Mutating a minibinder against PhnA

The target was the alkylphosphonate utilization operon protein PhnA: MWSGDDAVQVVVYRLLSKLAMQDQLDMMYLEEETREWAEAGLVLVEIVRDSNGNILEEGDAVSIIKDLPVKGAGFTAKQGTTVKNIRMVLDDATHIQGRVNGTMIFLKTDFLKKL

The starting binder was: DDNDEVHAGVHIRTEADVARAERVRERLVALAKRLGAKRASVLIIMEEDTPETKALVERAYNIFKTALEANGITPNIQIWDKDEQ

A model of the two together, with the target as the first chain:
């Protein structure tokens, strides 16, 4: 059964692997199923960068650097809008997802600035 | 709420991209099951505005929709042209 502690361990595992901190990874205990899940995420998630080249990660906050019409939602995400708690997109490092005006939308990382 | 949703994206231009979408779909469903997620958001980027690419995009759309619904996961699938934002 998966728990909140397993999810935290997977996030830490992915972060350490991303930073190439092998010694810390070697000391980290993971159950086989948790390791498989963590490694699957590493294989599927490339490094995501904002418009300035800064690394974006799950849970970061960003601002929108130009007005972006939101297809199908009837509004424009205005320049300077803060988007908190962003989500990484599996197998697409060019977009993140975040909530704007109550709607979860995809945002192109070229139009974002990490806060 | 936000923790019960998984996210994936695929870029579609060729048949090989549809095969990749099948692999992404497998991984997305597996991730959703492991996390107990009830929703999944999928971004499909249409790399060219041609009838051939549109047909491939439709196939990718159905690949995700069918699998997510069969597993009790509510799909939110968006299709964007490459130059749209």
């Amino acid at each position: 059964m998966w728990s909140g502690d397993d999810a935290v361990q997977v996030v830490v595992y992915r972060l350490l692997s991303k930073l190439a901190m092998q010694d810390q990874l070697d000391m980290m205990y993971l159950e086989e199923e948790t390791r498989e899940w963590a490694e699957a995420g590493l294989v599927l998630v490339e490094i995501v960068r904002d418009s300035n080249g800064n690394i974006l990660e799950e849970g970061d906050a960003v601002s929108i650097i130009k007005d972006l019409p939101v297809k199908g939602a009837g509004f424009t995400a205005k320049q300077g809008t803060t988007v908190k708690n962003i989500r990484m997109v599996l197998d697409d490092a060019t977009h993140i997802q975040g909530r704007v005006n109550g709607t979860m939308i995809f945002l192109k990382t070229d139009f974002l600035k990490k806060l | 709420d936000d923790n019960d949703e998984v996210h994936a994206g695929v870029h579609i231009r060729t048949e090989a991209d549809v095969a990749r979408a099948e692999r992404v779909r497998e991984r997305l469903v597996a991730l959703a099951k492991r996390l107990g997620a009830k929703r999944a958001s999928v971004l499909i980027i249409m790399e060219e505005d041609t009838p051939e690419t549109k047909a491939l995009v439709e196939r990718a759309y159905n690949i995700f929709k069918t699998a997510l619904e069969a597993n009790g996961i509510t799909p939110n699938i968006q299709i964007w042209d490459k130059d749209e934002q």

All structures and outcomes here were predicted by computation, and none was checked by experiment.

The first mutant combined G9D, V24Y and Q78F, and its estimated affinity was far below that of the starting design. It could not be placed reliably on the target. Binder Gly9 had made a backbone hydrogen bond with target Leu90, and binder Val24 had rested against target Asp91, so larger side chains may have crowded that loop.

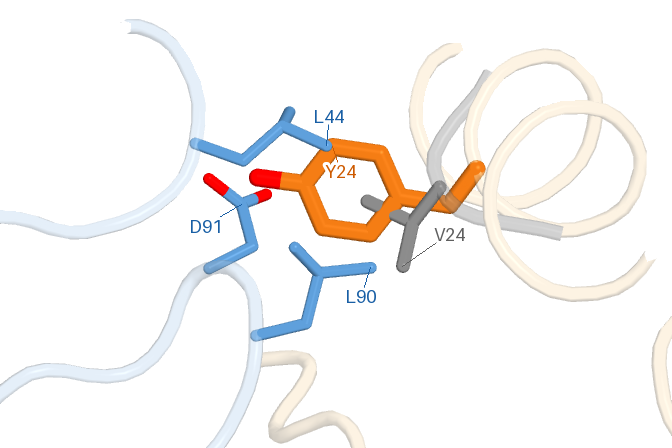
V24Y laid onto the starting pose near target Leu44, Leu90 and Asp91, with the old side chain gray, the new one orange and target residues blue. Only one of the repeated predictions is pictured each time, with dashes for its possible hydrogen bonds; the text follows the consensus of the predictions, so the two can differ.

The H7F, V24S, E26R mutant was predicted to be a better binder than the start, and became the current lead. Binder Phe7 gave up histidine's hydrogen bond to target Gln97 but reached target Met104. The small hydroxyl side chain of binder Ser24 hydrogen-bonded to target Asp91, and binder Arg26 paired with target Glu39, despite lying near the target's Arg35. Any of these could have contributed.

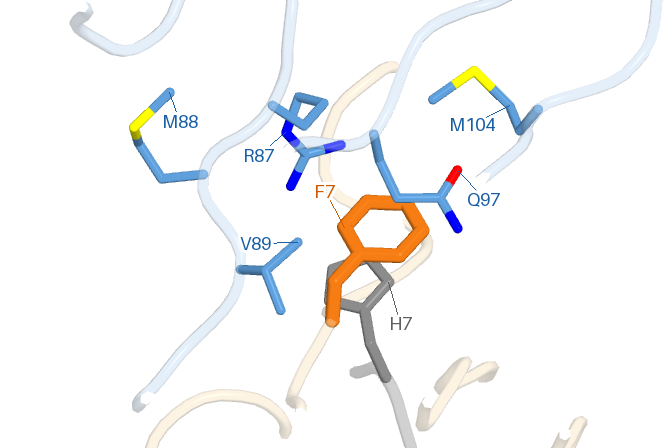
H7F beside target Arg87, Val89, Gln97 and Met104.

With F7P and A8F, modelled binding was about as strong as in the current lead, which was kept. Binder Pro7 preserved the backbone bond to target Leu90, while binder Phe8 added contact with target Asp91 and binder Leu28 left target Leu90. An aromatic ring at position 7 appeared dispensable.

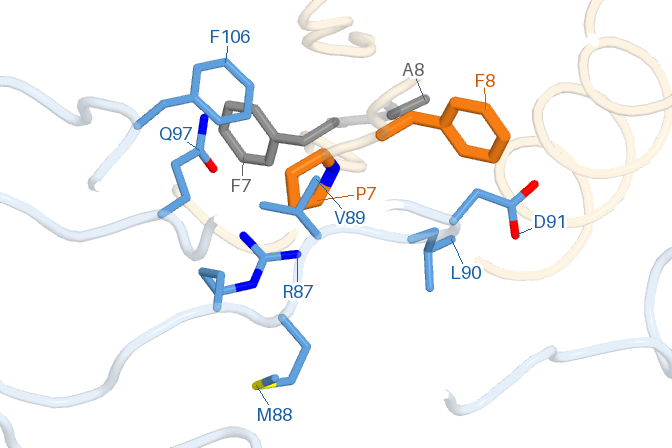
F7P and A8F near target Val89, Leu90, Asp91 and Gln97.

Next came E84D, which raised predicted affinity and was carried forward. The shorter acid kept the salt bridge to target Lys71 and added a backbone hydrogen bond to target Lys108, perhaps by seating the binder's tail more snugly.

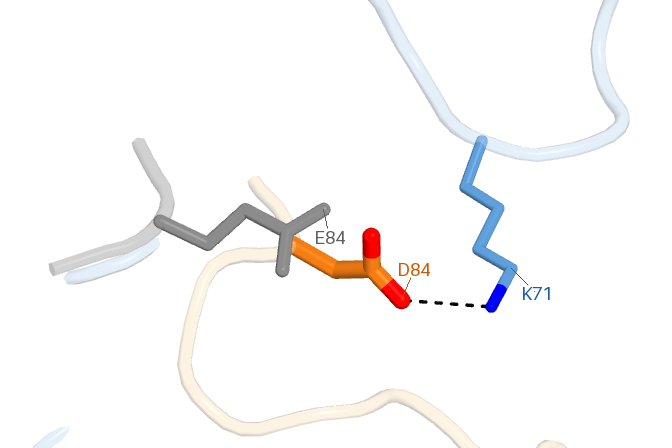
E84D beside target Lys71.

For Q78W with K82E, the prediction was a neutral change, and neither was kept. Binder Trp78 lay against target Phe106 as glutamine had, while binder Glu82 lost the backbone hydrogen bond to target Lys108. The two mutations may each have mattered little, or may have cancelled.

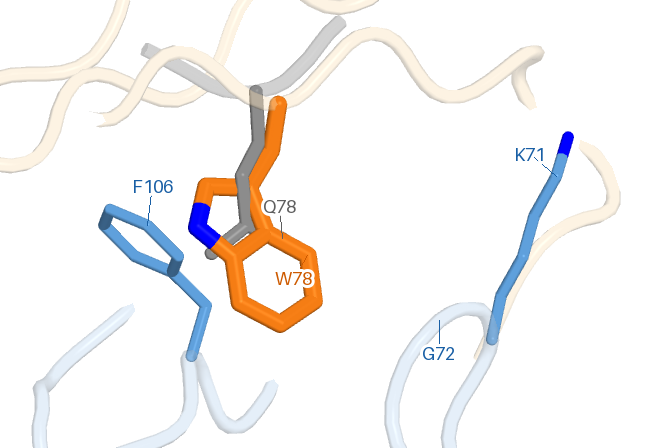
Q78W near target Lys71, Gly72 and Phe106.

The affinity of the F7Y, L28Y, I45V mutant was estimated to be far lower than the current lead's. No dependable complex emerged. Binder Phe7 and Leu28 had both adjoined target Leu90, where tyrosines might have been too bulky, though no mutation could be singled out.

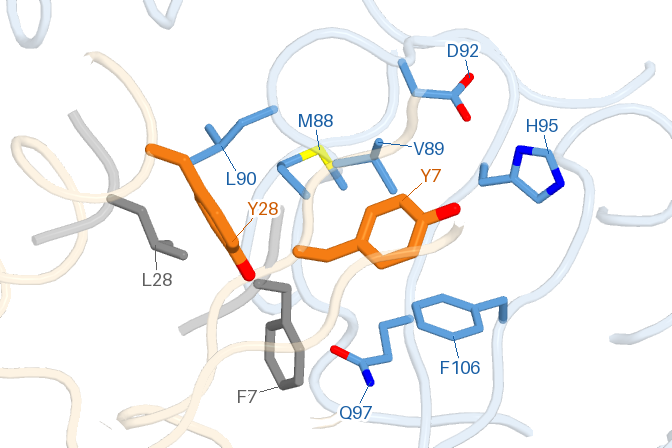
F7Y and L28Y near target Val89, Leu90, His95 and Gln97.

The E5S mutant was computed to be a worse binder than the current lead. Binder Ser5 retained the backbone hydrogen bond to target Arg87, but binder Gln78 slipped off target Phe106. Removing a negative charge near that arginine plausibly cost some attraction.

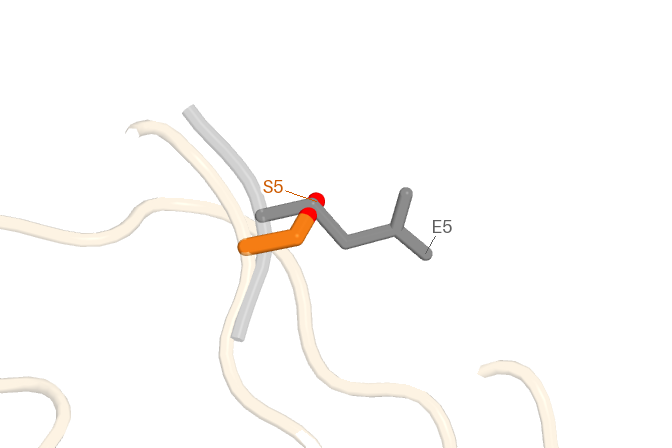
E5S, with no target residue close enough to be drawn.

In the F7L, R25K, R26K mutant, predicted binding was far weaker than in the current lead. Binder Leu7 kept phenylalanine's partners, position 25 had no lasting contact either way, and binder Lys26 no longer reached target Glu39. These modest differences did not explain so large a drop.

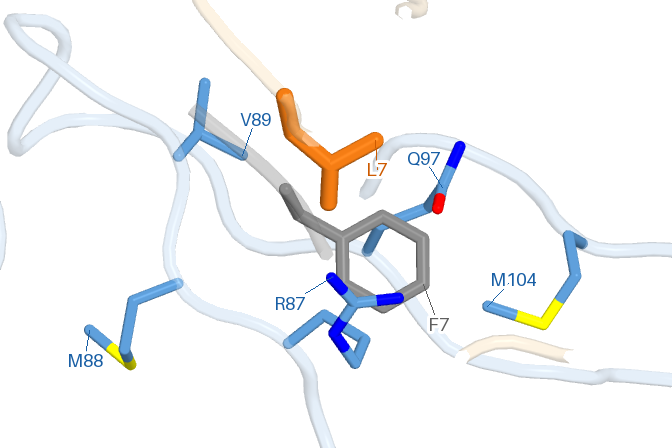
F7L beside target Arg87, Val89, Gln97 and Met104.

Then came W80D, which left expected affinity about level and was not adopted. Binder Trp80 had covered target Lys71 and Phe106, whereas aspartate only grazed the lysine. Binder Gln78 also left target Phe106, suggesting that this packing contributed little in that design.

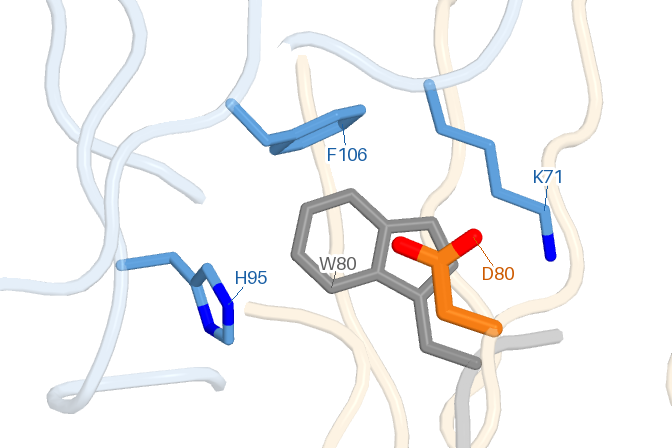
W80D near target Lys71, His95 and Phe106.

E5Q with D84L amounted to a predicted setback. Binder Gln5 kept its backbone bond to target Arg87. Binder Leu84 still touched target Lys71, but lost both that salt bridge and the backbone bond to target Lys108. Each mutation removed an acid near a basic target residue, a likely reason for the decline.

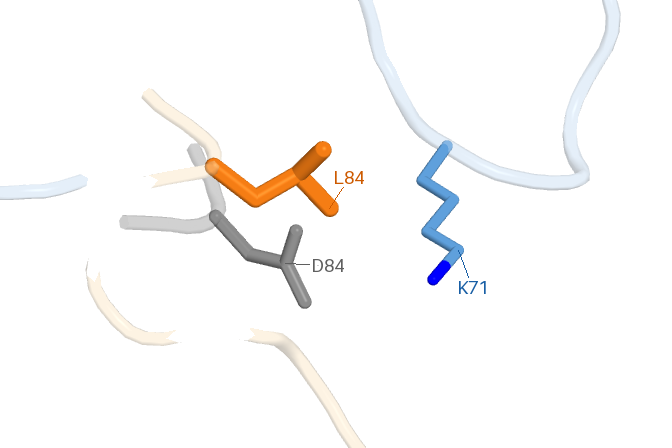
D84L beside target Lys71.

For R27H, L43K and I45L together, estimated affinity fell far below the current lead's, and the binder's position was uncertain. Binder Arg27 had formed salt bridges with target Glu39 and Asp91, which a shorter, mostly neutral histidine would struggle to replace. Binder Leu43 had sat against target His95 and Phe106, probably a poor place for a charge.

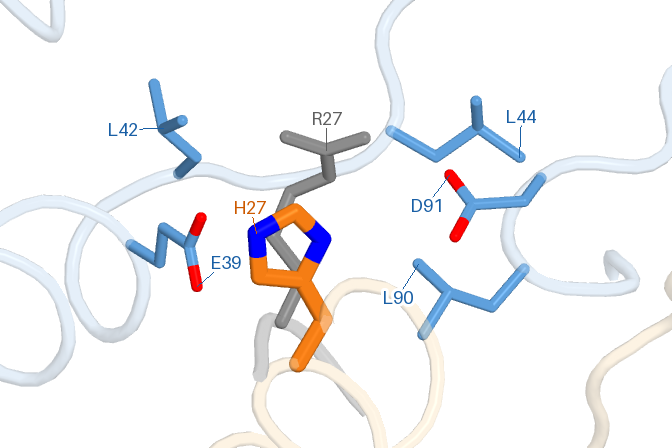
R27H near target Glu39, Leu42 and Asp91.

The E52K, E58K, Q78W mutant was predicted to bind better than the current lead, and replaced it. The indole of binder Trp78 extended beyond target Phe106 to target Lys71 and Gly72, and binder Trp80 gained a hydrogen bond to that lysine's backbone. Neither new lysine made a persistent contact. Since Q78W had been neutral alongside K82E, either K82E had masked a benefit or the lysines helped indirectly.

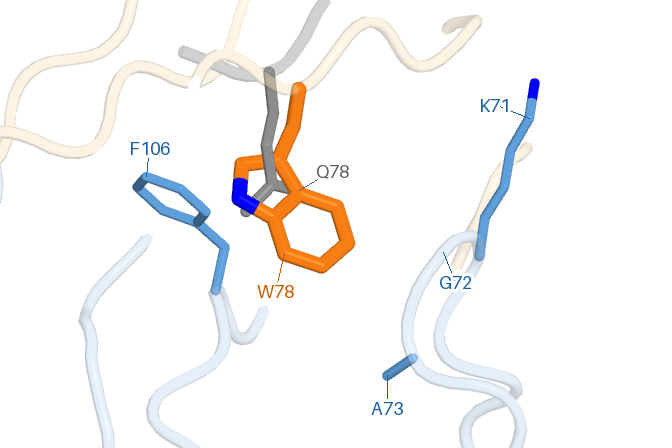
Q78W near target Lys71, Gly72, Ala73 and Phe106.

With F7N and R23V, modelled binding was stronger than in the current lead, and both were retained. Binder Asn7 hydrogen-bonded to target Gln97 and the backbone of target Met88 and Leu90, its amide offering polar pairing that a phenyl ring could not. Binder Val23 settled against target Glu39, which arginine had only brushed, and binder Glu5 gained a salt bridge to target Arg87. The credit could not be divided between the mutations.

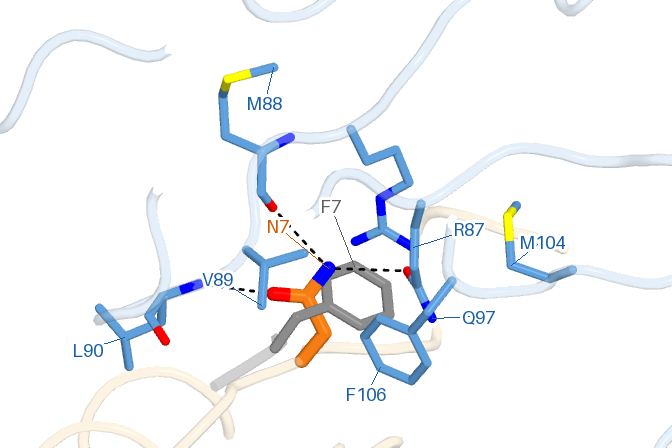
F7N beside target Met88, Val89, Leu90, Gln97 and Phe106.

G9A, L43E and Q85L followed, and sharply lowered predicted affinity, leaving no trustworthy pose. Binder Gln85 had hydrogen-bonded to the backbone of target Phe106 and Lys108, which a leucine side chain cannot do. Enlarging binder Gly9 or putting a charge in place of binder Leu43 were equally plausible causes.

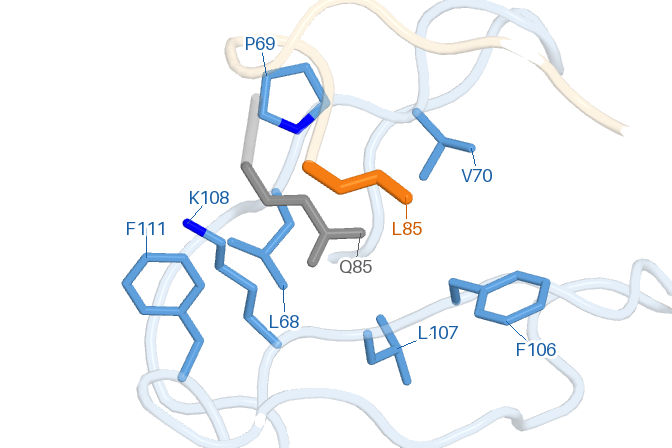
Q85L near target Leu68, Phe106, Lys108 and Phe111.

The computed verdict on E5A, R27Y and I45L was a large setback. Binder Ala5 lost the salt bridge to target Arg87. Binder Tyr27 lay against target Trp37, Ala40 and Leu90, giving up arginine's bonds to target Asp91 and the backbone of target Leu42. Binder Leu45 still met target His95, so the lost charge pairs seemed the likelier cause, despite some new contacts elsewhere.

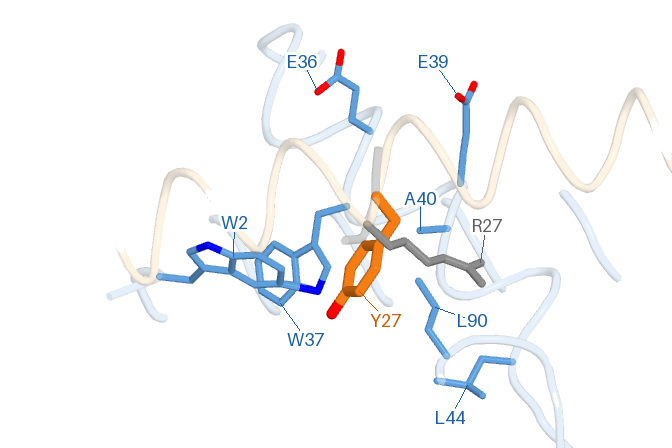
R27Y near target Trp37, Glu39, Ala40 and Leu90.

The R26Q mutant's estimated affinity was close to that of the current lead, which stayed in place. Glutamine lost the salt bridge to target Glu39 but also removed a positive charge near target Arg35, and those effects may have balanced.

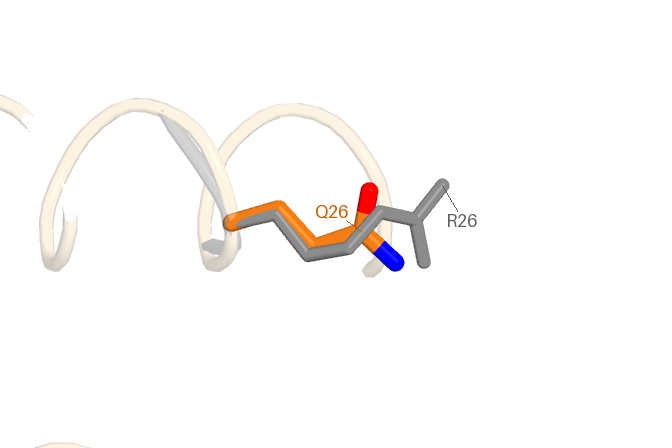
R26Q with the old binder laid onto the new pose and no target residue close enough to be drawn.

The V6A, V23S, L43I mutant was predicted to be a far worse binder than the current lead. Binder Ala6 and Ser23 lost touch with target Arg87 and Glu39, respectively, although binder Ile43 stayed against target His95 and Phe106. The binder shifted, breaking its Glu5 salt bridge to target Arg87 and its Asn7 bond to target Leu90. Smaller or differently branched side chains may have altered how it seated.

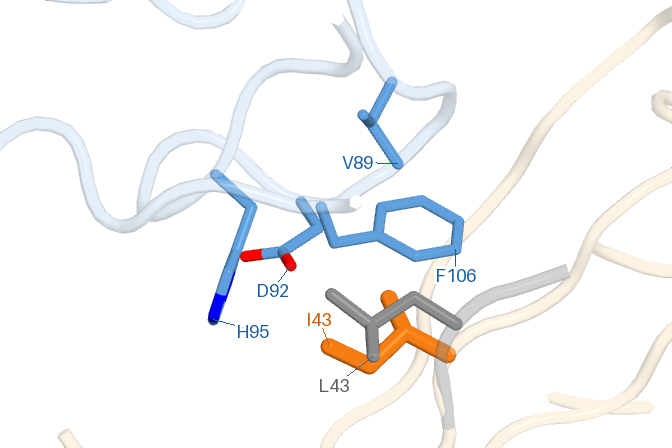
L43I near target Val89, Asp92, His95 and Phe106.

The best design overall carried H7N, R23V, V24S, E26R, E52K, E58K, Q78W and E84D, and was predicted to bind far better than the start. Its sequence was: DDNDEVNAGVHIRTEADVARAEVSRRRLVALAKRLGAKRASVLIIMEEDTPKTKALVKRAYNIFKTALEANGITPNIWIWDKDDQ

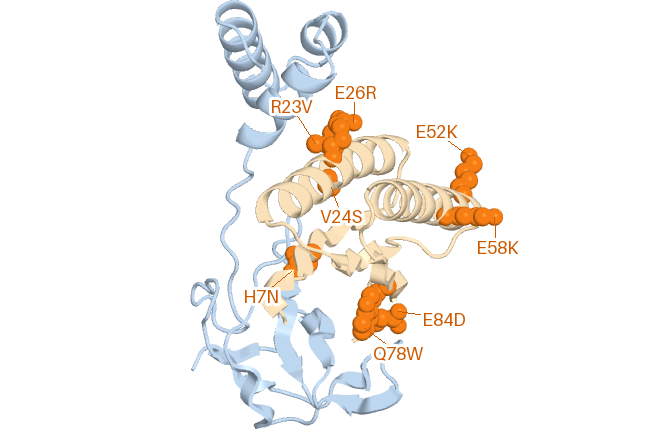
The final complex, with the target pale blue, the binder pale orange and side chains that differ from the start as orange spheres.

The predictions favored a binder whose first strand hydrogen-bonded along the target from Arg87 to Leu90, with asparagine at binder position 7 and glycine at 9. They also favored complementary charges: acids at binder positions 5 and 84 for target Arg87 and Lys71, and arginine at 27 for target Asp91, with binder Ser24 bonding to the same aspartate. Nonpolar packing came from binder Leu43 and Ile45 on target His95, binder Leu43 and Trp78 on target Phe106, and binder Val23 on target Glu39, while binder Gln85 tied the tail to the target's backbone.

Binder positions 26 and 80 each tolerated a replacement. The predictions argued against removing the charges at binder positions 5, 27 and 84, enlarging position 9, charging position 43, or crowding the target's Leu90 loop with tyrosines, although most of those warnings rested on mutants with several changes at once.